The surface that this nanobody covered on its target, a DUF3303 domain-containing protein from Alphaproteobacteria, was largely helical, with charged and polar side chains lying alongside alanines and other aliphatic residues. All the structures and binding effects described here were inferred by computation, and none was observed in an experiment.

The target sequence was: MRMMMRFSIPVERGNEAFEDGTLGQVIQTVITETKAEAAYFMLEGGERTGYIFFDLEDVALLPKWNEIMFAALDAAIDVVPALTFDDLKRGLSS

The starting nanobody, numbered sequentially rather than by an antibody scheme, was: QVQLVESGGGLVQVGGSLRLSCVVSGSVSRFAIMGWYRQAPGKRREMVADIIGDGPPKYAGSVKGRFTISRDNAKKTSYLQMNNVKPEDTGVYYCRLVNRRTYWGQGTQVTVSS

Predicted complex (target, then binder):
Amino acid sequence: MRMMMRFSIPVERGNEAFEDGTLGQVIQTVITETKAEAAYFMLEGGERTGYIFFDLEDVALLPKWNEIMFAALDAAIDVVPALTFDDLKRGLSS
Amino acid sequence: QVQLVESGGGLVQVGGSLRLSCVVSGSVSRFAIMGWYRQAPGKRREMVADIIGDGPPKYAGSVKGRFTISRDNAKKTSYLQMNNVKPEDTGVYYCRLVNRRTYWGQGTQVTVSS
Repeated sequence: MRMMMRFSIPVERGNEAFEDGTLGQVIQTVITETKAEAAYFMLEGGERTGYIFFDLEDVALLPKWNEIMFAALDAAIDVVPALTFDDLKRGLSS
Repeated sequence: QVQLVESGGGLVQVGGSLRLSCVVSGSVSRFAIMGWYRQAPGKRREMVADIIGDGPPKYAGSVKGRFTISRDNAKKTSYLQMNNVKPEDTGVYYCRLVNRRTYWGQGTQVTVSS
């Protein structure tokens, strides 16, 4: 199932993690392990924010990735299904 | 609060082996990052090895195939097994923990002599 994971990092923790290399290390690990099809990074509410799109084969994998990001980056995380336009058309066709 | 205590440093001959240990006092998530960094005189602290949670270890290219990192979550301990050491491995080795914050140990000296 295609998912979108959005995470945001508090400014202070993000600064520390940037300086010591943790920020890049954790983000790269999550992108690699999710086999992300796309990843985008931006600022929201003044905080470092990322959006990762991936195919979730096993829902039990989510806690692992989420806990890594909680523990390393103190991140706030949202995970929701993501629809392509084709998915949306199929869902609206009855 | 959280303290990291390294042990096992010392003098080792070129081609020899040494095992470093790092014990964490306090609460540690099994998803935390545990790792080892080193600093030679006049150089920046560099990554040697890391484990993120229960994932596969990662190594600096200069130590891959010679060093092995492991962790024992029950003992809150990480280990760095150093095999076939080279003069370039001389430096202060720091334990690193990322668990809500980044914590560093005091460092343990490793000196490789011929």

In the starting model, F31 of CDR1 lay against target residues K64, E67 and I68. CDR2 reached the target's Q25, T29, K64 and I68, while CDR3 touched its E16, D20, T22 and Q25 as well as A71, A72 and D74. Each mutant was made from the best design so far, the working design, and compared with it.

The first mutation, A32S in CDR1, was predicted to be neutral. The alanine had only grazed target A71, and the serine found no lasting partner for its hydroxyl. The starting sequence remained the working design.

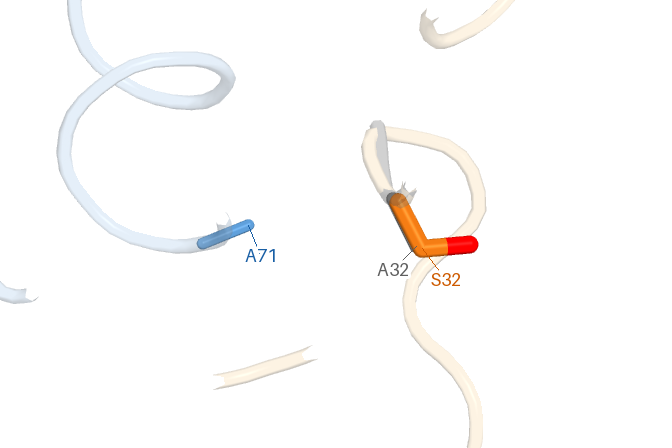
A32S is shown with the old side chain in gray, the new one in orange and target A71 in blue. Each close-up shows one of several predicted models, with close polar atoms joined by dashes; some don't hold up in repeat predictions, and the text doesn't count them.

R96K in CDR3 left computed binding about where it was. The arginine had hydrogen-bonded to target T22 and Q25. Lysine kept the bond to T22 and exchanged Q25 for target D20, making a salt bridge to its side chain and a hydrogen bond to its backbone. The trade was apparently even, and R96 stayed.

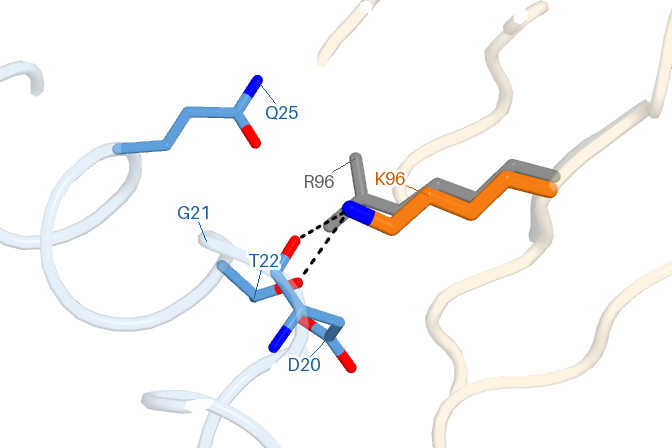
R96K is shown with target D20, G21, T22 and Q25.

With I52V in CDR2, predicted affinity was essentially unchanged. The shorter valine still rested on target T29 and I68 but no longer on Q25, against which the binder's I33 now packed. That may have made up for the missing carbon. The mutation was not kept.

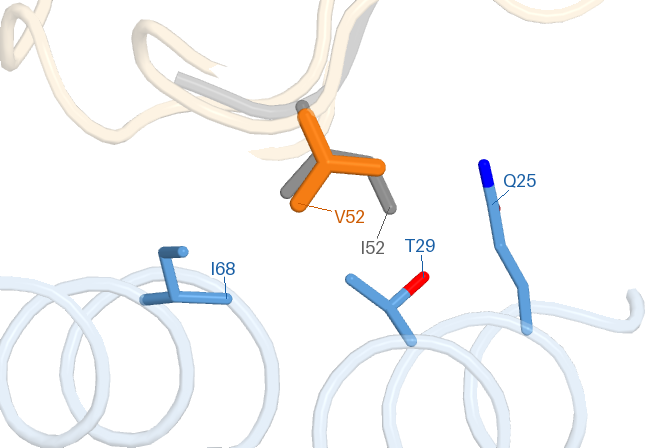
I52V appears beside target Q25, T29 and I68.

F31L in CDR1 was expected to hurt and was set aside. The phenylalanine had lain against target K64, E67 and I68, whereas the leucine mutant could not be placed on the target with confidence. Lysine and glutamate have nonpolar stems beneath their charges, and a flat ring may have covered these better than a branched side chain could.

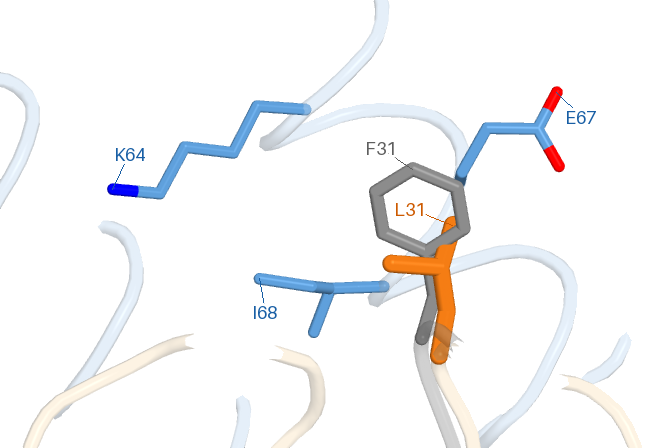
F31L is drawn with target K64, E67 and I68.

Computed binding went down with T102R in CDR3, so the threonine stayed. It had both packed against target D20 and hydrogen-bonded to it, and with arginine no reliable binding mode emerged. An arginine near an aspartate looks attractive on paper, but this close contact probably suited a short polar side chain.

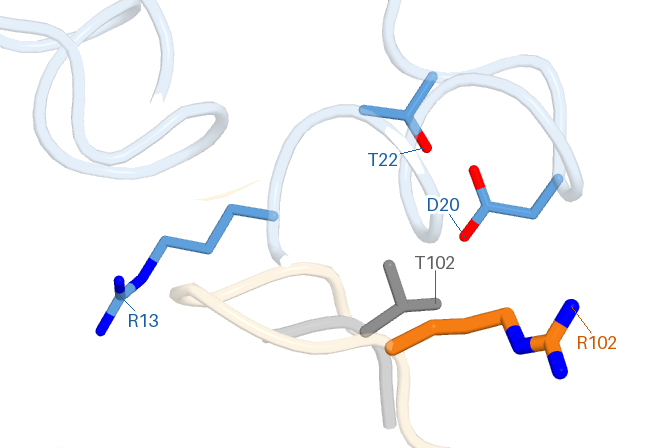
T102R is shown among target R13, D20 and T22.

R100N, also in CDR3, was predicted to make little difference and was not carried forward. The salt bridge to target D74 disappeared, a backbone hydrogen bond to target R13 appeared, and the main-chain bond to target A71 persisted. A position that works through its backbone can often tolerate a new side chain, as seemed to happen here.

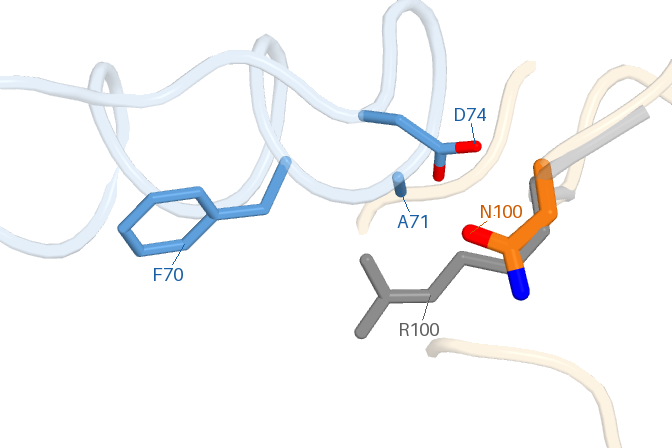
R100N is drawn with target F70, A71 and D74.

Next door, the R101Y mutant was predicted to bind more weakly and was dropped. The arginine had formed a salt bridge with target E16, and with tyrosine the nanobody's placement became uncertain. Loss of the charge pair was the likeliest cause, since a neutral phenol cannot replace it.

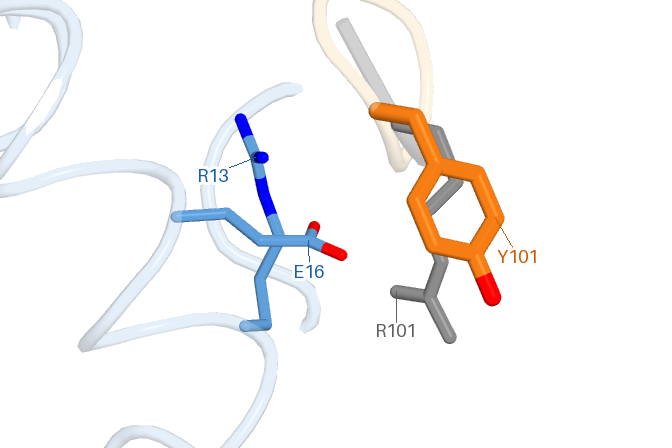
R101Y appears with target R13 and E16.

N99Y in CDR3 was predicted to be beneficial. The asparagine had hardly reached target A71, while the tyrosine packed against it. An alanine leaves room on a helix surface for a large partner, and the ring presumably buried nonpolar area there. This mutant became the working design.

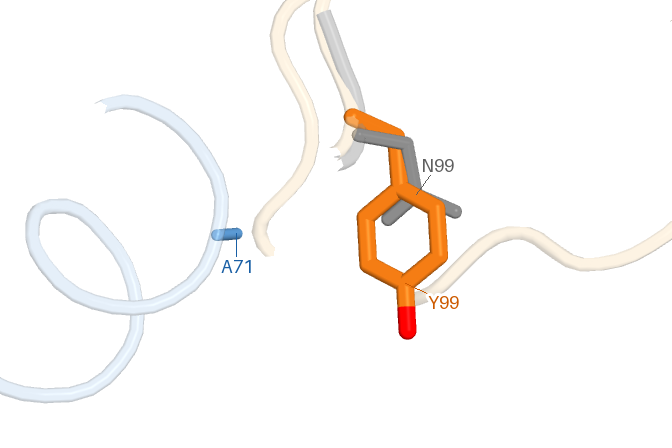
N99Y is shown beside target A71.

Predicted affinity rose with G55L in CDR2. The glycine had only brushed target E33, but leucine packed against both E33 and I68 of the target. The gain plausibly came from placing a hydrophobic side chain against the isoleucine and the glutamate's stem. The working design now carried Y99 and L55.

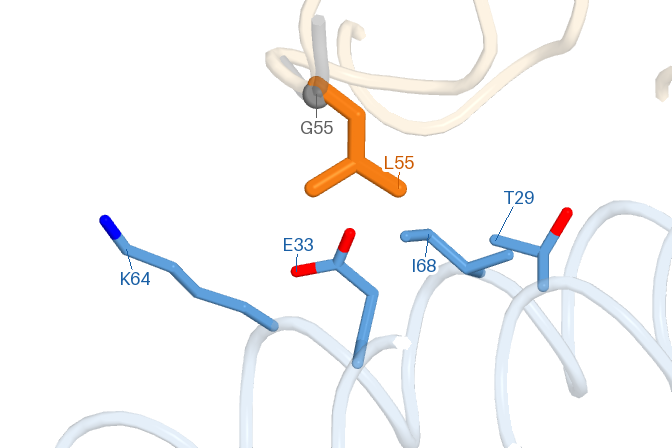
G55L is drawn with target T29, E33, K64 and I68.

I33G in CDR1 sent computed binding sharply down and was rejected. The isoleucine had made only glancing contact with target T22, Q25, V26 and A72, yet without it the complex had no convincing arrangement. Such light contacts did not explain so large a loss. The side chain may have supported the neighbouring loops, or glycine may have made the backbone too flexible.

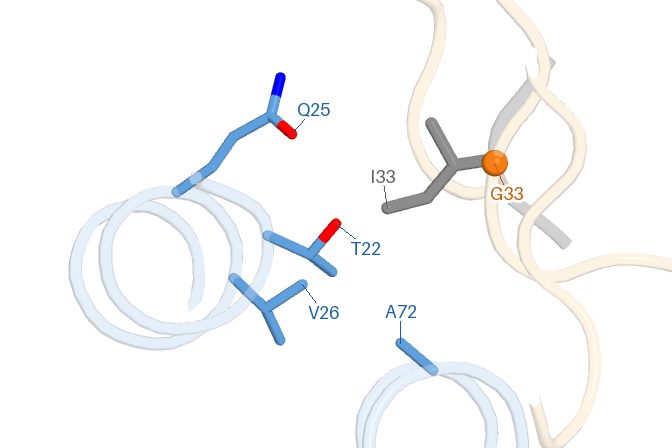
I33G is shown with target T22, Q25, V26 and A72.

V98R in CDR3 was predicted to be strongly deleterious. The valine had sat against target A72, and the arginine mutant could not be positioned reliably. A long, charged side chain was probably hard to accommodate where a compact hydrophobic one had fitted. V98 was retained.

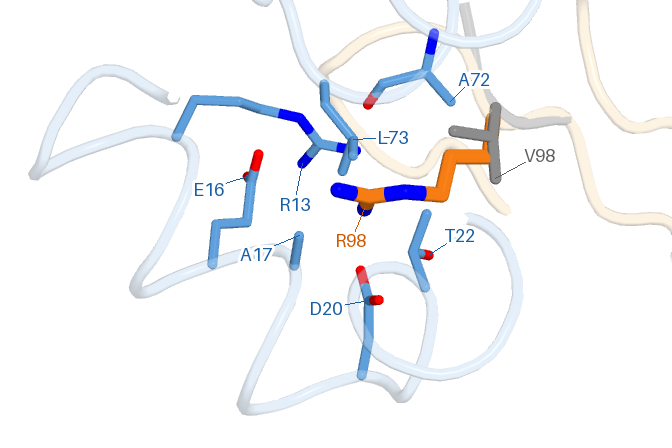
The V98R mutant is laid onto the earlier design's pose, with target residues including E16, D20, T22 and A72.

Back in CDR1, I33T lowered predicted affinity, and the isoleucine stayed. Threonine held no steady contact where isoleucine had skimmed the target, and CDR3 lost the salt bridges from R96 to target D20, which the working design had by then acquired, and from R101 to target E16. Together with the glycine result, this suggested that hydrophobic bulk at binder position 33 helped to seat CDR3.

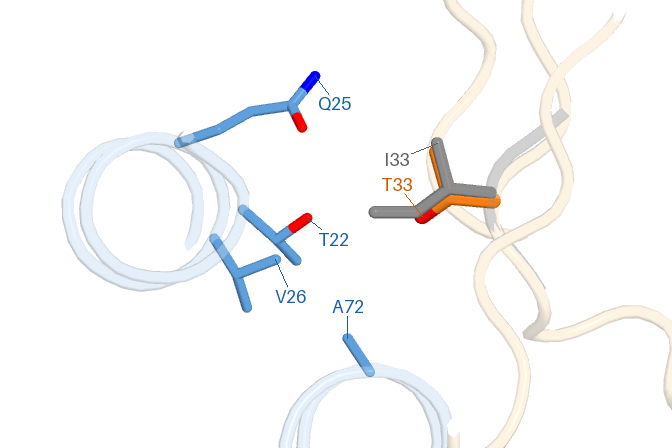
I33T appears with target T22, Q25, V26 and A72.

D54S in CDR2 was expected neither to help nor to hurt, and it was not adopted. The aspartate's salt bridge to target K64 gave way to a faint touch from serine. Elsewhere, binder L55 gained packing against K64 and binder T102 a hydrogen bond to target T22, while binder F31 came off target K64 and I68 and binder R96 lost its salt bridge to target D20. The charge pair at position 54 thus looked dispensable, perhaps because other contacts compensated.

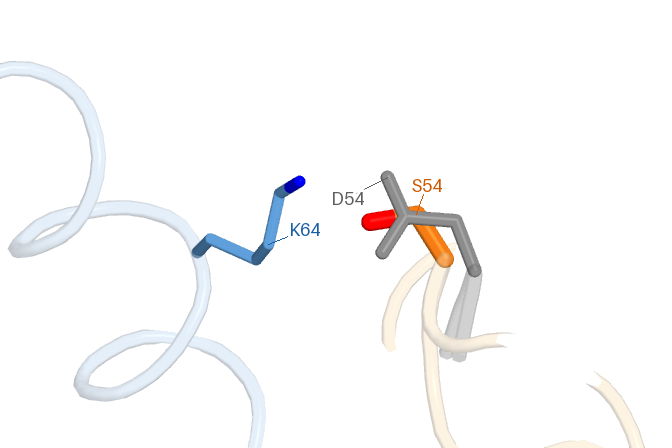
D54S is shown beside target K64.

The A32T mutant, altered in CDR1, was predicted to bind more weakly and was discarded. Threonine did not maintain the alanine's marginal contact with target A71. Binder F31 also lost its packing against target K64, and binder R96 its salt bridge to target D20. Since serine had been tolerated in the starting design, the branching of threonine may have disturbed the loop.

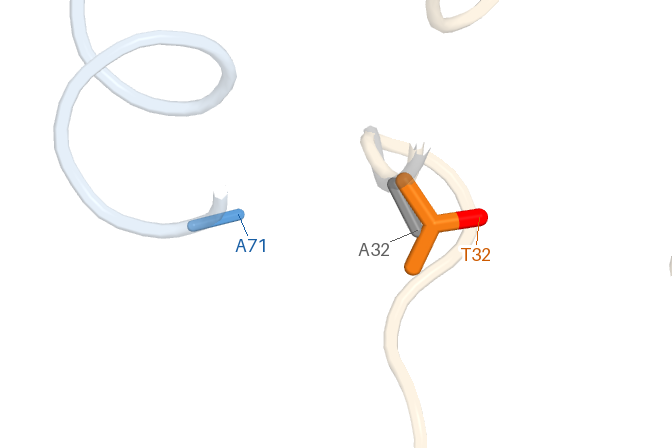
A32T is drawn with target A71.

With D54V in CDR2, computed binding went up, and the mutation joined Y99 and L55 in the working design. Valine replaced the salt bridge to target K64 with packing against the same lysine. Binder T102 gained a hydrogen bond to target T22, while binder F31 let go of K64 and binder R96 lost its salt bridge to target D20. Those secondary shifts had also accompanied the neutral serine, so the advantage more likely came from valine's nonpolar contact with the lysine.

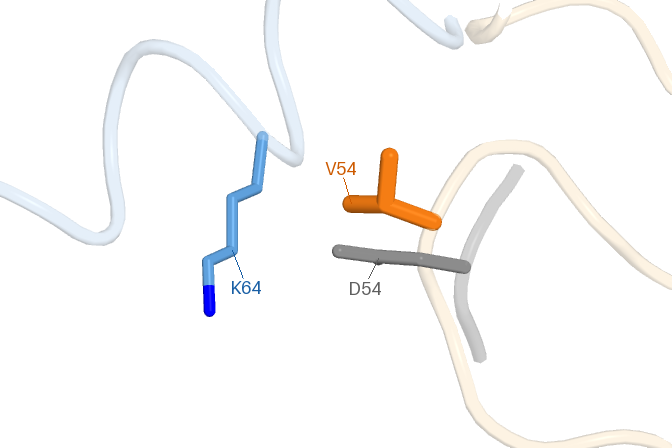
D54V appears beside target K64.

Predicted affinity fell steeply with L55Y in CDR2, and leucine was kept. Like leucine, tyrosine packed against target E33 and I68, and it added packing and a hydrogen bond to target W65. The contacts therefore did not account for the loss. The larger, stiffer ring may have fitted only at the cost of strain.

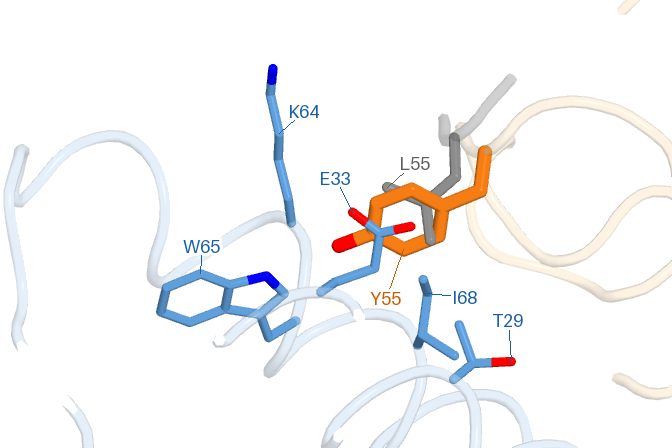
L55Y is shown among target T29, E33, K64, W65 and I68.

F31L, made this time alongside V54, L55 and Y99, was expected to hurt badly and was not kept. By now the CDR1 phenylalanine packed only against target E67. Leucine made no persistent contact, and new packing of binder A32 against target A71 evidently did not compensate. The ring seemed to matter more than its remaining contact suggested, possibly by shaping the loop.

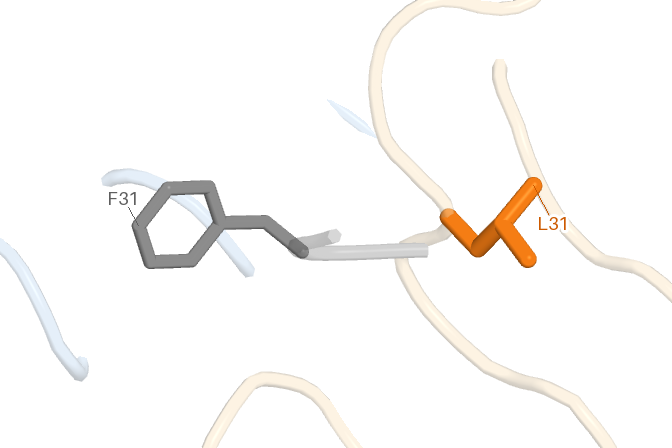
F31L is shown with the old binder laid onto the new pose and no target residue near enough to be drawn.

The best design overall combined N99Y, G55L and D54V. It was predicted to bind far more tightly than the starting nanobody, although confidence in its modelled interface was only moderate.

Its sequence was: QVQLVESGGGLVQVGGSLRLSCVVSGSVSRFAIMGWYRQAPGKRREMVADIIGVLPPKYAGSVKGRFTISRDNAKKTSYLQMNNVKPEDTGVYYCRLVYRRTYWGQGTQVTVSS

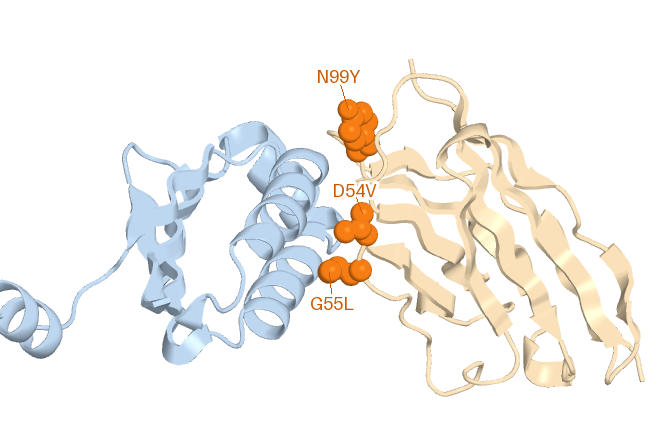
The whole final complex is shown with the target in pale blue, the binder in pale orange and the side chains that differ from the start as orange spheres.

Taken together, the predictions favored a binder that added well-sized nonpolar packing while keeping the polar contacts of CDR3. In CDR2 that meant valine at 54 against target K64, leucine at 55 against target E33 and I68, and isoleucine or valine at 52 over target T29 and I68. In CDR3 it meant tyrosine at 99 over target A71, a compact valine at 98 against target T22 and A72, arginine at 101 for target E16, and a short hydroxyl-bearing threonine at 102 for target D20 and T22. Position 96 accepted either arginine or lysine, and position 100, which bonded through its backbone, accepted asparagine. In CDR1 the predictions preferred an aromatic ring at 31, a small unbranched residue at 32 and a hydrophobic isoleucine at 33. They disfavored arginine at 98 or 102, tyrosine at 55 or 101, leucine at 31, threonine at 32, and glycine or threonine at 33, however little the isoleucine there appeared to touch the target.